The nanobody in this run covers a patch of nucleoside-diphosphate kinase from Mesorhizobium where several strands meet a hydrophobic loop. The surface is largely nonpolar, with an arginine and an asparagine offering polar partners. All structures and rankings here come from computational prediction, and none has been checked by experiment.

Target sequence: MNTVPRLTTKDYAILETMLDRCCGRGDPMEPLLRRKLGAALVRFREDIEADVVTLNSRVVFRVDDGAPLTRILVQGEIRALVGMTIPIGVPRGLSMLGHRAGDTVAVAKQDGSAEHLFIEAIAFQPEAAQRRVAHSHVAGRTGAPFLRLVSSSNIPVRPASIPPPAIARNGPDDDPGPSAA

Starting nanobody: QVQLQESGGGLVQAGGSLRLSCAASGGTFNIQAMAWFRQAPGKAREFAAGIFAVDGFTDYEDSVKGRFTISRDNAKNTMYLQMNSLKPEDTAVYYCAALALLPGDEDGGGTSLAYWGKGTQVTVSS

Predicted complex (target, then binder):
Amino acid sequence: MNTVPRLTTKDYAILETMLDRCCGRGDPMEPLLRRKLGAALVRFREDIEADVVTLNSRVVFRVDDGAPLTRILVQGEIRALVGMTIPIGVPRGLSMLGHRAGDTVAVAKQDGSAEHLFIEAIAFQPEAAQRRVAHSHVAGRTGAPFLRLVSSSNIPVRPASIPPPAIARNGPDDDPGPSAA
Amino acid sequence: QVQLQESGGGLVQAGGSLRLSCAASGGTFNIQAMAWFRQAPGKAREFAAGIFAVDGFTDYEDSVKGRFTISRDNAKNTMYLQMNSLKPEDTAVYYCAALALLPGDEDGGGTSLAYWGKGTQVTVSS
Repeated sequence: MNTVPRLTTKDYAILETMLDRCCGRGDPMEPLLRRKLGAALVRFREDIEADVVTLNSRVVFRVDDGAPLTRILVQGEIRALVGMTIPIGVPRGLSMLGHRAGDTVAVAKQDGSAEHLFIEAIAFQPEAAQRRVAHSHVAGRTGAPFLRLVSSSNIPVRPASIPPPAIARNGPDDDPGPSAA
Repeated sequence: QVQLQESGGGLVQAGGSLRLSCAASGGTFNIQAMAWFRQAPGKAREFAAGIFAVDGFTDYEDSVKGRFTISRDNAKNTMYLQMNSLKPEDTAVYYCAALALLPGDEDGGGTSLAYWGKGTQVTVSS
């Protein structure tokens, strides 16, 4: 609850852009964005801790001790899959961004009361998966065929790897898991 | 672009079964999750069942739990929905959806986009 959010340089820049777009409009997200950006410690993507909620992470969380929910944090709302995603442009999504498994964050509801989101686990973090791919090329293991990160400009988005810590599952080998075409 | 093609819809008696398929093709991005949504006449499109990449975790809307089973075949990039004990209330157009992570710039991260199939009609007669 009193933890300091940690944002990747990319996520920080995205939130700055969102803040710029809502300034001067009375947008209720404006004070939340200002608070998040003002409090955050900025990390390079290579250095972000694997248990931090980042954009495109899949997060398991509970609302007020309710049943666990699992959602992928996404940027935009219009094309999001309701029930599987949560936009960072809404209070729940923004509030969890940058916090860690084990943290609880308070979120103001429309009626003025608060709900509490307990971040139970990070089921997938792209940055950690990217490090496993990079480690796999050193160690010679390969990743899951259904979910593979595809490089646009760097090695970590190339297809291949799954470990329990960021260093375990690795580049090319015969141990596939989920991936997409 | 991811392209999604549903098949397997049709007319079935209450208590019957159908199996829907959704084949995914195209693109250079990774699919993070796939899901079935349904839209009954005069109602909003709503989540029915989903399956996440990586760990294969599945989730179901309460009204279909125990009757519907979502699964996937990674080698074929195909998702399935086995629908048992069908009820007239299950009558809807069923849409396949996929959430894909597109490659980002040099910093990585990418952008997640949702893709939709055209839908397949399921009609359950009483």

Residues are numbered sequentially along each chain, without an antibody numbering scheme, and every mutation is in the binder. At the start, CDR2 rests on the strands: its Phe52 lies against target Arg58, Thr70, Ile72 and Met84, and its Asp55 forms a salt bridge with that arginine. In CDR3, Leu99 meets target Ile72, Val74, Leu81 and Thr85, while Leu101, Gly110 and Ser112 gather around target Asn56. Framework residues Phe37, Phe47 and Trp116 cover the target loop at Leu81 and Met84. This design is the first lead, and each step is built on and compared with the current lead.

## Step 1: F57S

F57S ranks worse than the starting design. Phe57 in CDR2 lies against target Thr70, whereas serine only grazes target Arg58, and the pose shifts. A small polar side chain probably cannot replace the cover that the ring gives this strand.

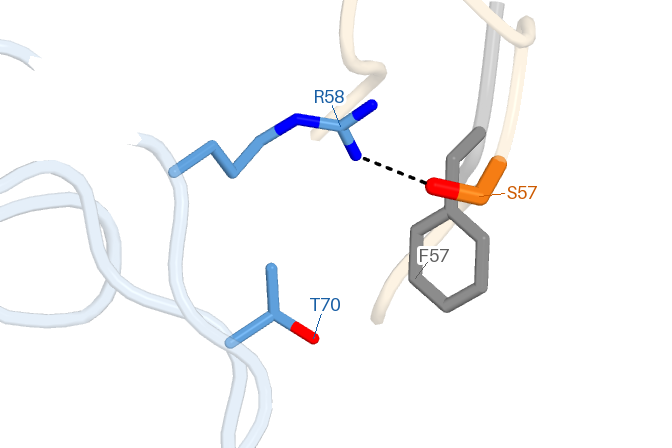
F57S near target Arg58 and Thr70, with the old side chain in gray, the new one in orange and target residues in blue. Each close-up shows one of several predicted models, with close polar atoms joined by dashes; the discussion ignores those that don't recur across predictions.

## Step 2: I51Y

With I51Y, the design ranks worse. Both isoleucine and tyrosine at this CDR2 position make only marginal contact with target Met84, so direct contacts do not explain the drop. The pose shifts, perhaps because the larger ring disturbs the loop beside binder Phe52.

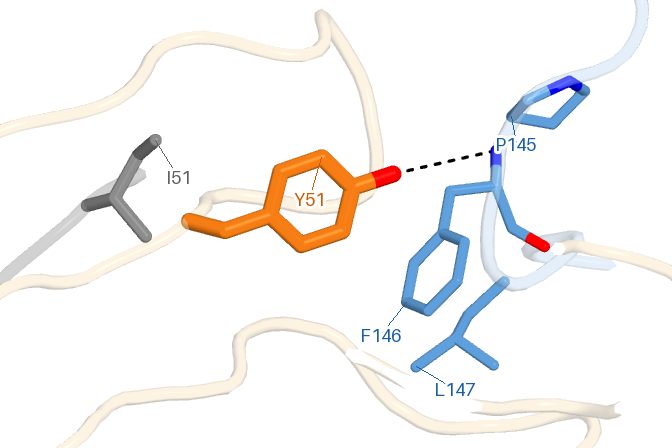
I51Y with target Pro145, Phe146 and Leu147.

## Step 3: G104R

G104R leaves the ranking about the same. Neither glycine nor arginine at this CDR3 position holds a steady contact with the target, although the pose shifts. The added charge finds no lasting partner, and the mutation is not kept.

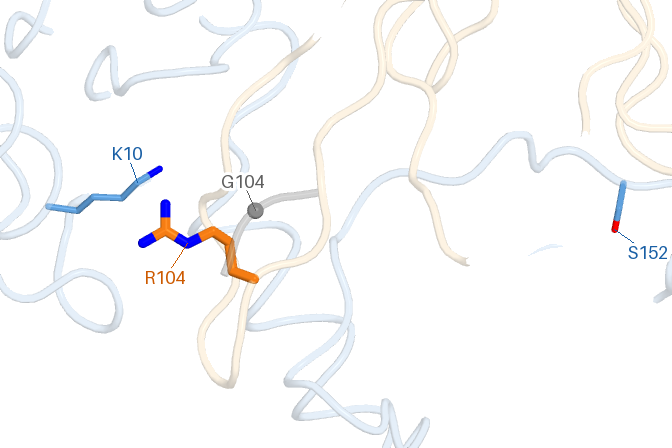
G104R with target Lys10 and Ser152.

## Step 4: L99F

The L99F variant ranks worse. Binder Leu99 spans target Ile72, Val74, Leu81 and Thr85. In a shifted pose, phenylalanine keeps target Leu81 but trades the three strand residues for Ile78 and Ala80. Binder Val54 also leaves target Phe124, and binder Ser112 loses its hydrogen bond to target Asn56. The ring is hydrophobic too, but its size or shape seems to unseat other parts of the interface.

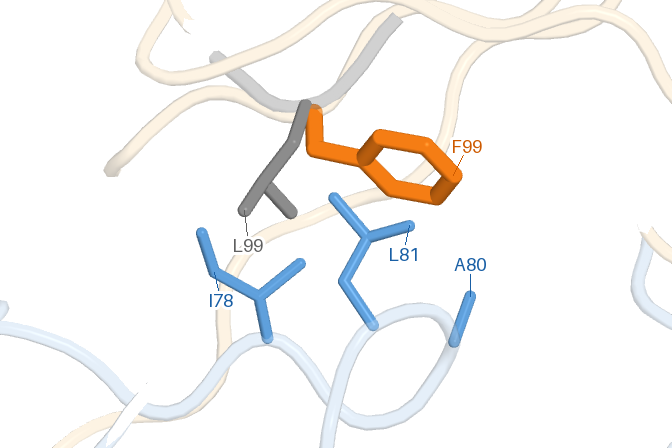
L99F with target Ile78, Ala80 and Leu81, the old binder laid onto the new pose.

## Step 5: G104N

G104N ranks about level with the current lead. The pose shifts, but asparagine, like the glycine it replaces, makes no lasting target contact. A neutral amide offers no more here than arginine does, and glycine stays.

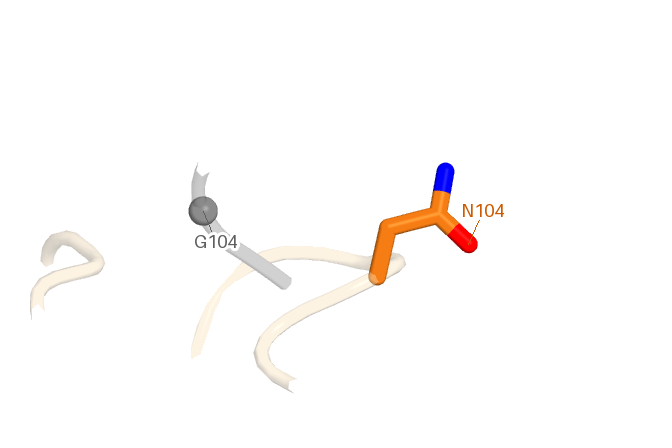
G104N with the old binder laid onto the new pose and no target residue close enough to draw.

## Step 6: D55S+F57G+P103S+S112G

Together, D55S+F57G+P103S+S112G rank far worse. In the current lead, binder Asp55 pairs with target Arg58, binder Phe57 covers target Thr70, and binder Ser112 hydrogen-bonds to target Asn56 while touching Val74. Binder Pro103 has no steady contact. The variant cannot be placed reliably, so its contacts are unknown. Trimming three contacting side chains is a plausible cause, but no single mutation can be blamed.

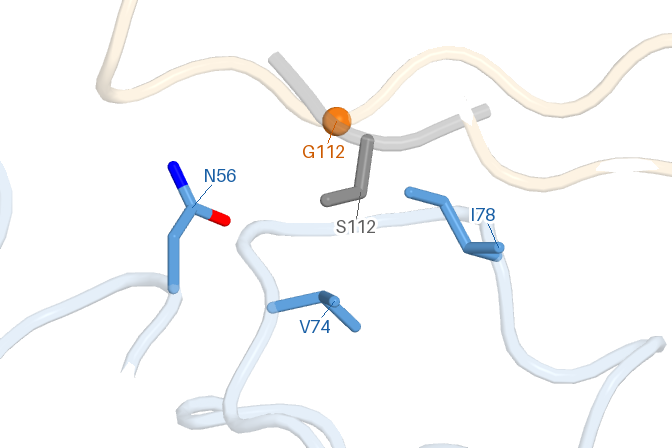
S112G with target Asn56, Val74 and Ile78.

## Step 7: F52L

F52L ranks far worse. The ring of binder Phe52 touches target Arg58, Thr70, Ile72 and Met84, linking the strands to the hydrophobic loop. With leucine, no dependable pose emerges. Since this mutation stands alone and preserves hydrophobicity, the site appears to need the breadth and flat face of an aromatic ring.

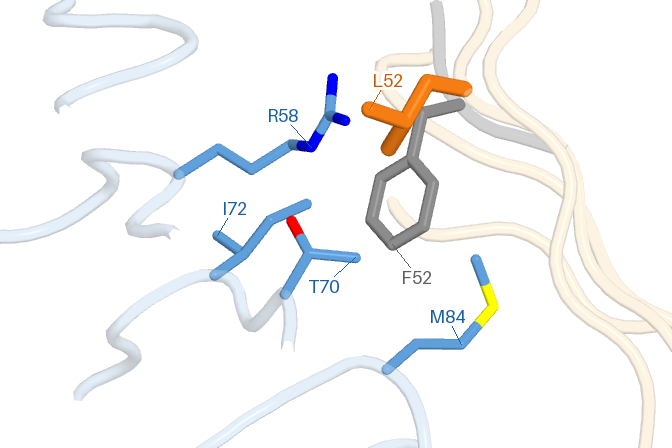
F52L with target Arg58, Thr70, Ile72 and Met84, the variant laid onto the earlier pose.

## Step 8: A98P

The design carrying A98P ranks far worse. Binder Ala98 only brushes target Leu81, and the variant's placement is too uncertain to read contacts from. Proline removes a backbone hydrogen-bond donor and restricts the chain, so it may distort the base of CDR3 next to binder Leu99.

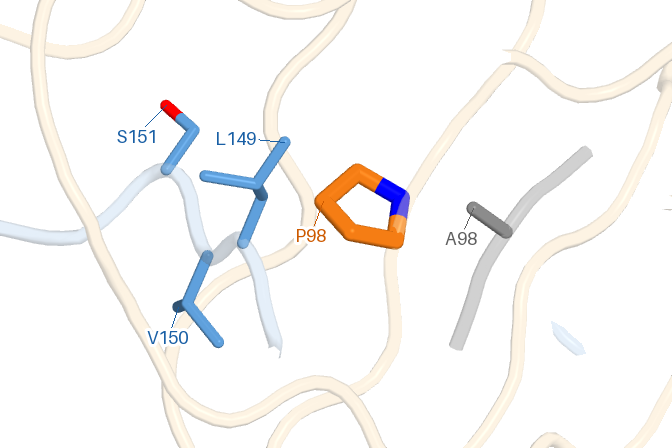
A98P with target Leu149, Val150 and Ser151.

## Step 9: G109D

G109D ranks worse. Gly109 in CDR3 lightly touches target Arg45 and Asn56, while aspartate forms a salt bridge with target Lys10 in a shifted pose. The new charge pair does not account for the drop. It may fail to repay the cost of stripping water from the carboxylate or rearranging the loop.

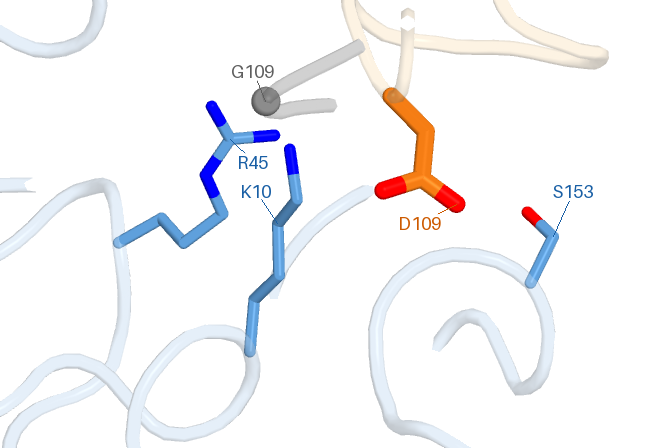
G109D with target Lys10, Arg45 and Ser153, the old binder laid onto the new pose.

## Step 10: G26L

After G26L, the ranking is essentially unchanged. The pose shifts, but this CDR1 position has no stable target contact with either residue. The added hydrophobic surface apparently goes unused, and the starting design remains the current lead.

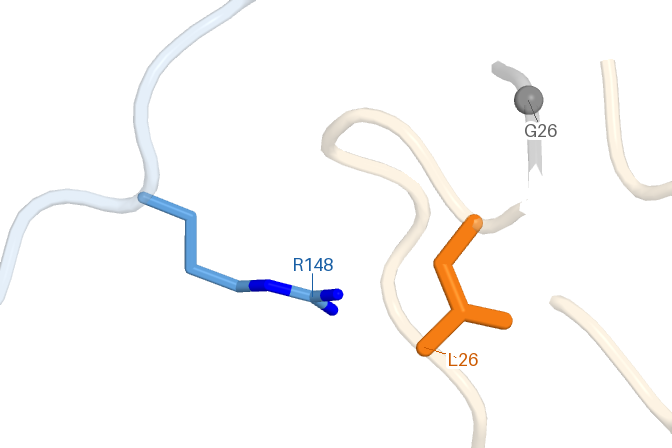
G26L with target Arg148, the old binder laid onto the new pose.

## Step 11: N30F+F52M+L101N+S112T

The combination N30F+F52M+L101N+S112T ranks far worse. In a shifted pose, binder Phe30 lacks the contact that asparagine makes with target Leu147, and binder Met52 keeps only target Ile72 among the ring's partners. At target Asn56, binder Asn101 loses the leucine's packing, and binder Thr112 makes a glancing contact in place of serine's hydrogen bond. Binder Leu99 also comes away from target Ile72. Contacts thin across all three CDRs, and the individual contributions cannot be separated.

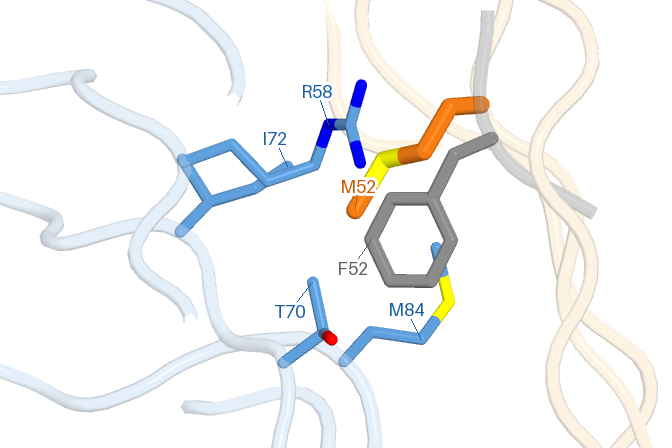
F52M with target Arg58, Thr70, Ile72 and Met84.

## Step 12: G108L

G108L ranks better and becomes the current lead. Gly108 in CDR3 only skims target Lys10 and Arg45. Leucine settles against Pro126, Ala129 and Gln130 on a target helix, and its backbone hydrogen-bonds to that glutamine.

As the pose shifts, binder Ile31 meets target Phe146 and the backbone of binder Gly109 bonds to target Lys10, while binder Ser112 loses its hydrogen bond to target Asn56. Leucine suits the nonpolar faces of proline and alanine, and the added helix contact probably helps outweigh the lost bond.

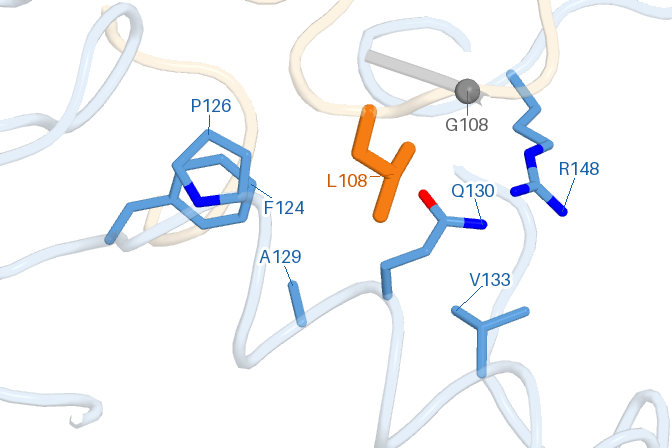
G108L with target Phe124, Pro126, Ala129, Gln130 and Val133, the old binder laid onto the new pose.

## Step 13: A35G+F52A+V54I+L99A

Against the new lead, A35G+F52A+V54I+L99A ranks far worse. Beforehand, binder Phe52 holds its site around target Ile72, binder Leu99 meets target Ile72 and Ile78, and binder Val54 touches target Phe124 and Leu147. Binder Ala35 just reaches target Met84. The variant yields no trustworthy pose. Cutting two large side chains to alanine likely hollows out the interface, consistent with step 7, although the other mutations may contribute.

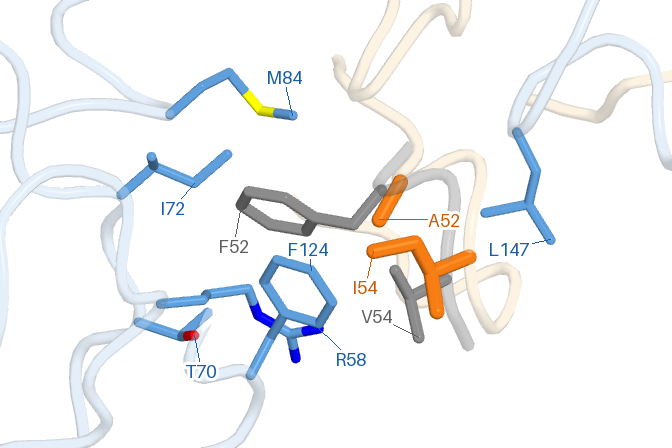
F52A+V54I with target Arg58, Thr70, Ile72, Met84, Phe124 and Leu147, the variant laid onto the earlier pose.

## Step 14: S112L

S112L ranks better and is carried forward with G108L. Having lost its hydrogen bond in step 12, binder Ser112 only grazes target Asn56 and Ile78. Leucine packs against that asparagine, and in the shifted pose binder Leu108 gains a backbone hydrogen bond to it, along with contact with target Phe124. The larger side chain seems to fill space that serine leaves open, showing that a polar target residue can also serve as a packing surface.

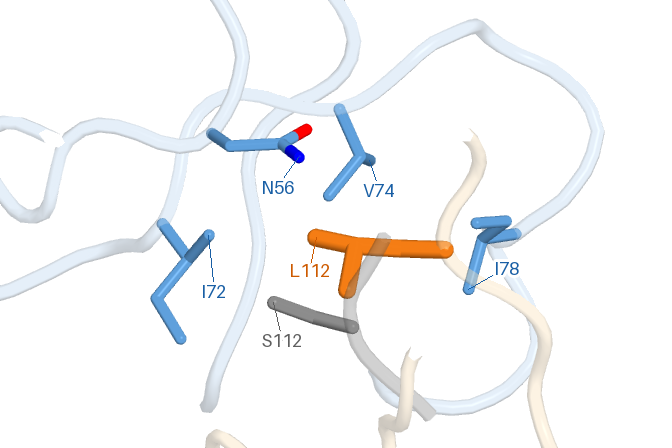
S112L with target Asn56, Ile72, Val74 and Ile78.

## Step 15: T28S+Q32R+G109T+L113D

With T28S+Q32R+G109T+L113D, the design ranks better, and all four mutations enter the current lead. The binder adopts a different pose. In CDR1, position 28 still has no steady contact, while Arg32 lies against target Phe124, where glutamine only brushes target Ile72, Phe124 and Leu147. In CDR3, Thr109 keeps the backbone bond to target Lys10, adds a hydrogen bond to target Arg45 and rests on target Pro126 and Glu127. Binder position 113 exchanges a faint contact with target Ile78 for one with Pro176.

Arginine's long, flat-ended side chain suits an aromatic ring, and threonine offers both a hydroxyl and a methyl group without the charge introduced in step 9. These are plausible sources of the gain, but neither is tested alone.

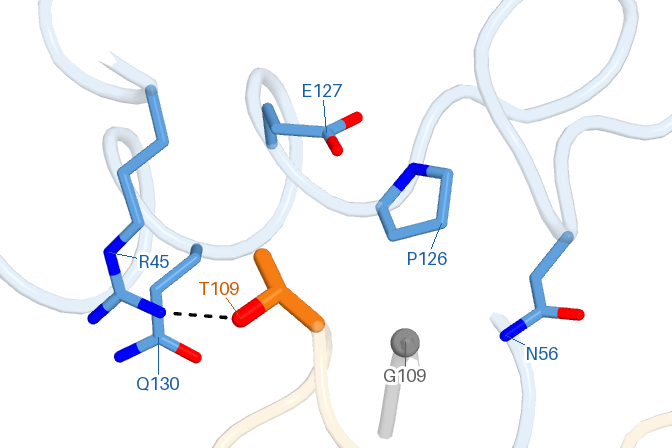
G109T with target Arg45, Asn56, Pro126, Glu127 and Gln130.

## Step 16: G104S

G104S makes no clear difference to the ranking and is not kept. Serine, like glycine, forms no steady target contact, though the shifted pose brings binder Ala114 against target Leu81. Three polar replacements at binder position 104 now rank level with their leads, suggesting that it contributes little to the interface.

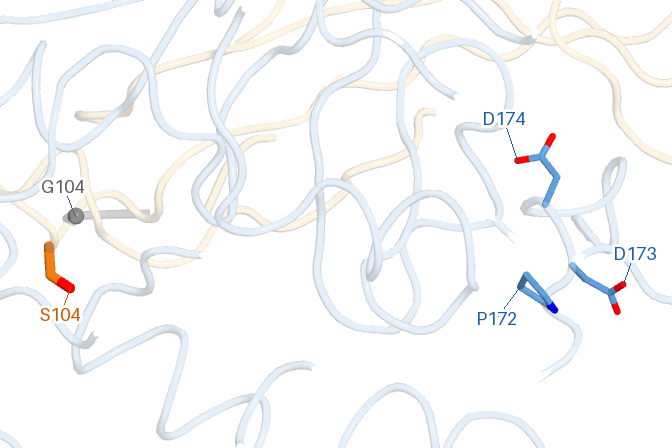
G104S with target Pro172, Asp173 and Asp174.

## Step 17: N30R

N30R ranks about the same, so the current lead stands. Binder Asn30 no longer has its starting contact with target Leu147, and arginine finds no steady partner either. The pose shifts and binder Arg32 gains a hydrogen bond to the backbone of target Asn56, without a discernible benefit.

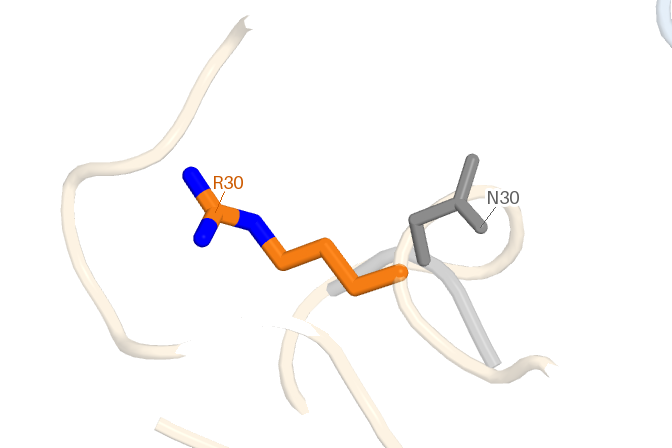
N30R with the old binder laid onto the new pose and no target residue near enough to show.

## Step 18: S28K

The ranking holds roughly steady with S28K, and the mutation is left out. Despite a shift in pose, neither serine nor lysine at this CDR1 position engages the target consistently. The extra charge probably remains in solvent.

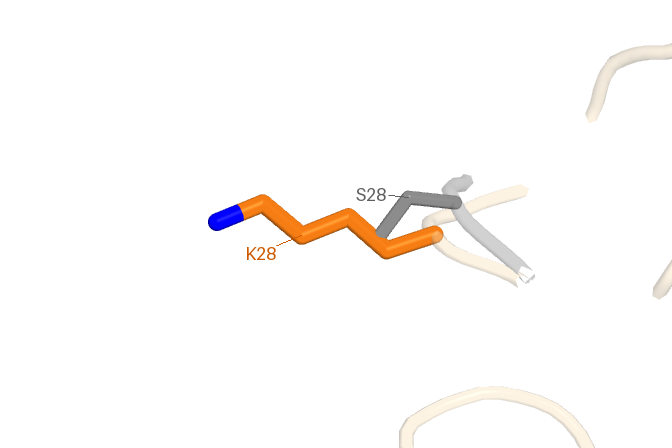
S28K with the old binder laid onto the new pose and no target residue within drawing range.

## The final design

The best design overall comes from step 15 and carries T28S+Q32R+G108L+G109T+S112L+L113D. It ranks far better than the start, and its interface is predicted with confidence.

Final nanobody: QVQLQESGGGLVQAGGSLRLSCAASGGSFNIRAMAWFRQAPGKAREFAAGIFAVDGFTDYEDSVKGRFTISRDNAKNTMYLQMNSLKPEDTAVYYCAALALLPGDEDLTGTLDAYWGKGTQVTVSS

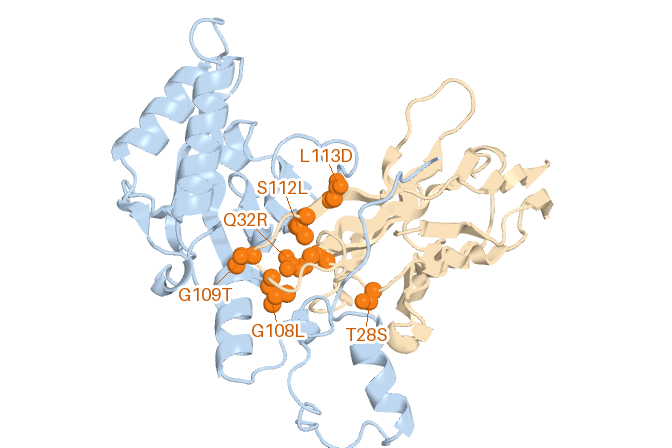
The whole final complex, with the target in pale blue, the binder in pale orange and side chains that differ from the start as orange spheres.

## What this target wants from a binder

The predictions favor an aromatic and aliphatic core over the target's strands. Binder Phe52 has the clearest support, spanning target Arg58, Thr70, Ile72 and Met84. Beside it, they prefer phenylalanine to serine at binder position 57, over target Thr70, and leucine to phenylalanine at binder position 99, against target Ile72. The salt bridge from binder Asp55 to target Arg58, the contact of binder Val54 with target Phe124, and the framework aromatics Phe37, Phe47 and Trp116 on the target loop all persist, although none is tested alone.

The isolated gains come from leucines in CDR3, at position 108 against the target helix around Ala129 and Gln130 and, with that in place, at position 112 against target Asn56. The CDR3 backbone hydrogen-bonds to target Lys10, Asn56 and Gln130, and binder Asp107 pairs with target Arg45. Binder Thr109 at target Arg45 and binder Arg32 on target Phe124 are favored as part of a group.

The predictions disfavor shrinking the CDR2 aromatics, placing rings at binder positions 51 or 99, and introducing proline at 98 or, in the starting design, aspartate at 109. Single mutations without a steady target contact, at binder positions 26, 28, 30 and 104, leave the ranking about where it is. Predicted binding improves when the core is preserved and new side chains pack against the neighboring strand and helix surfaces.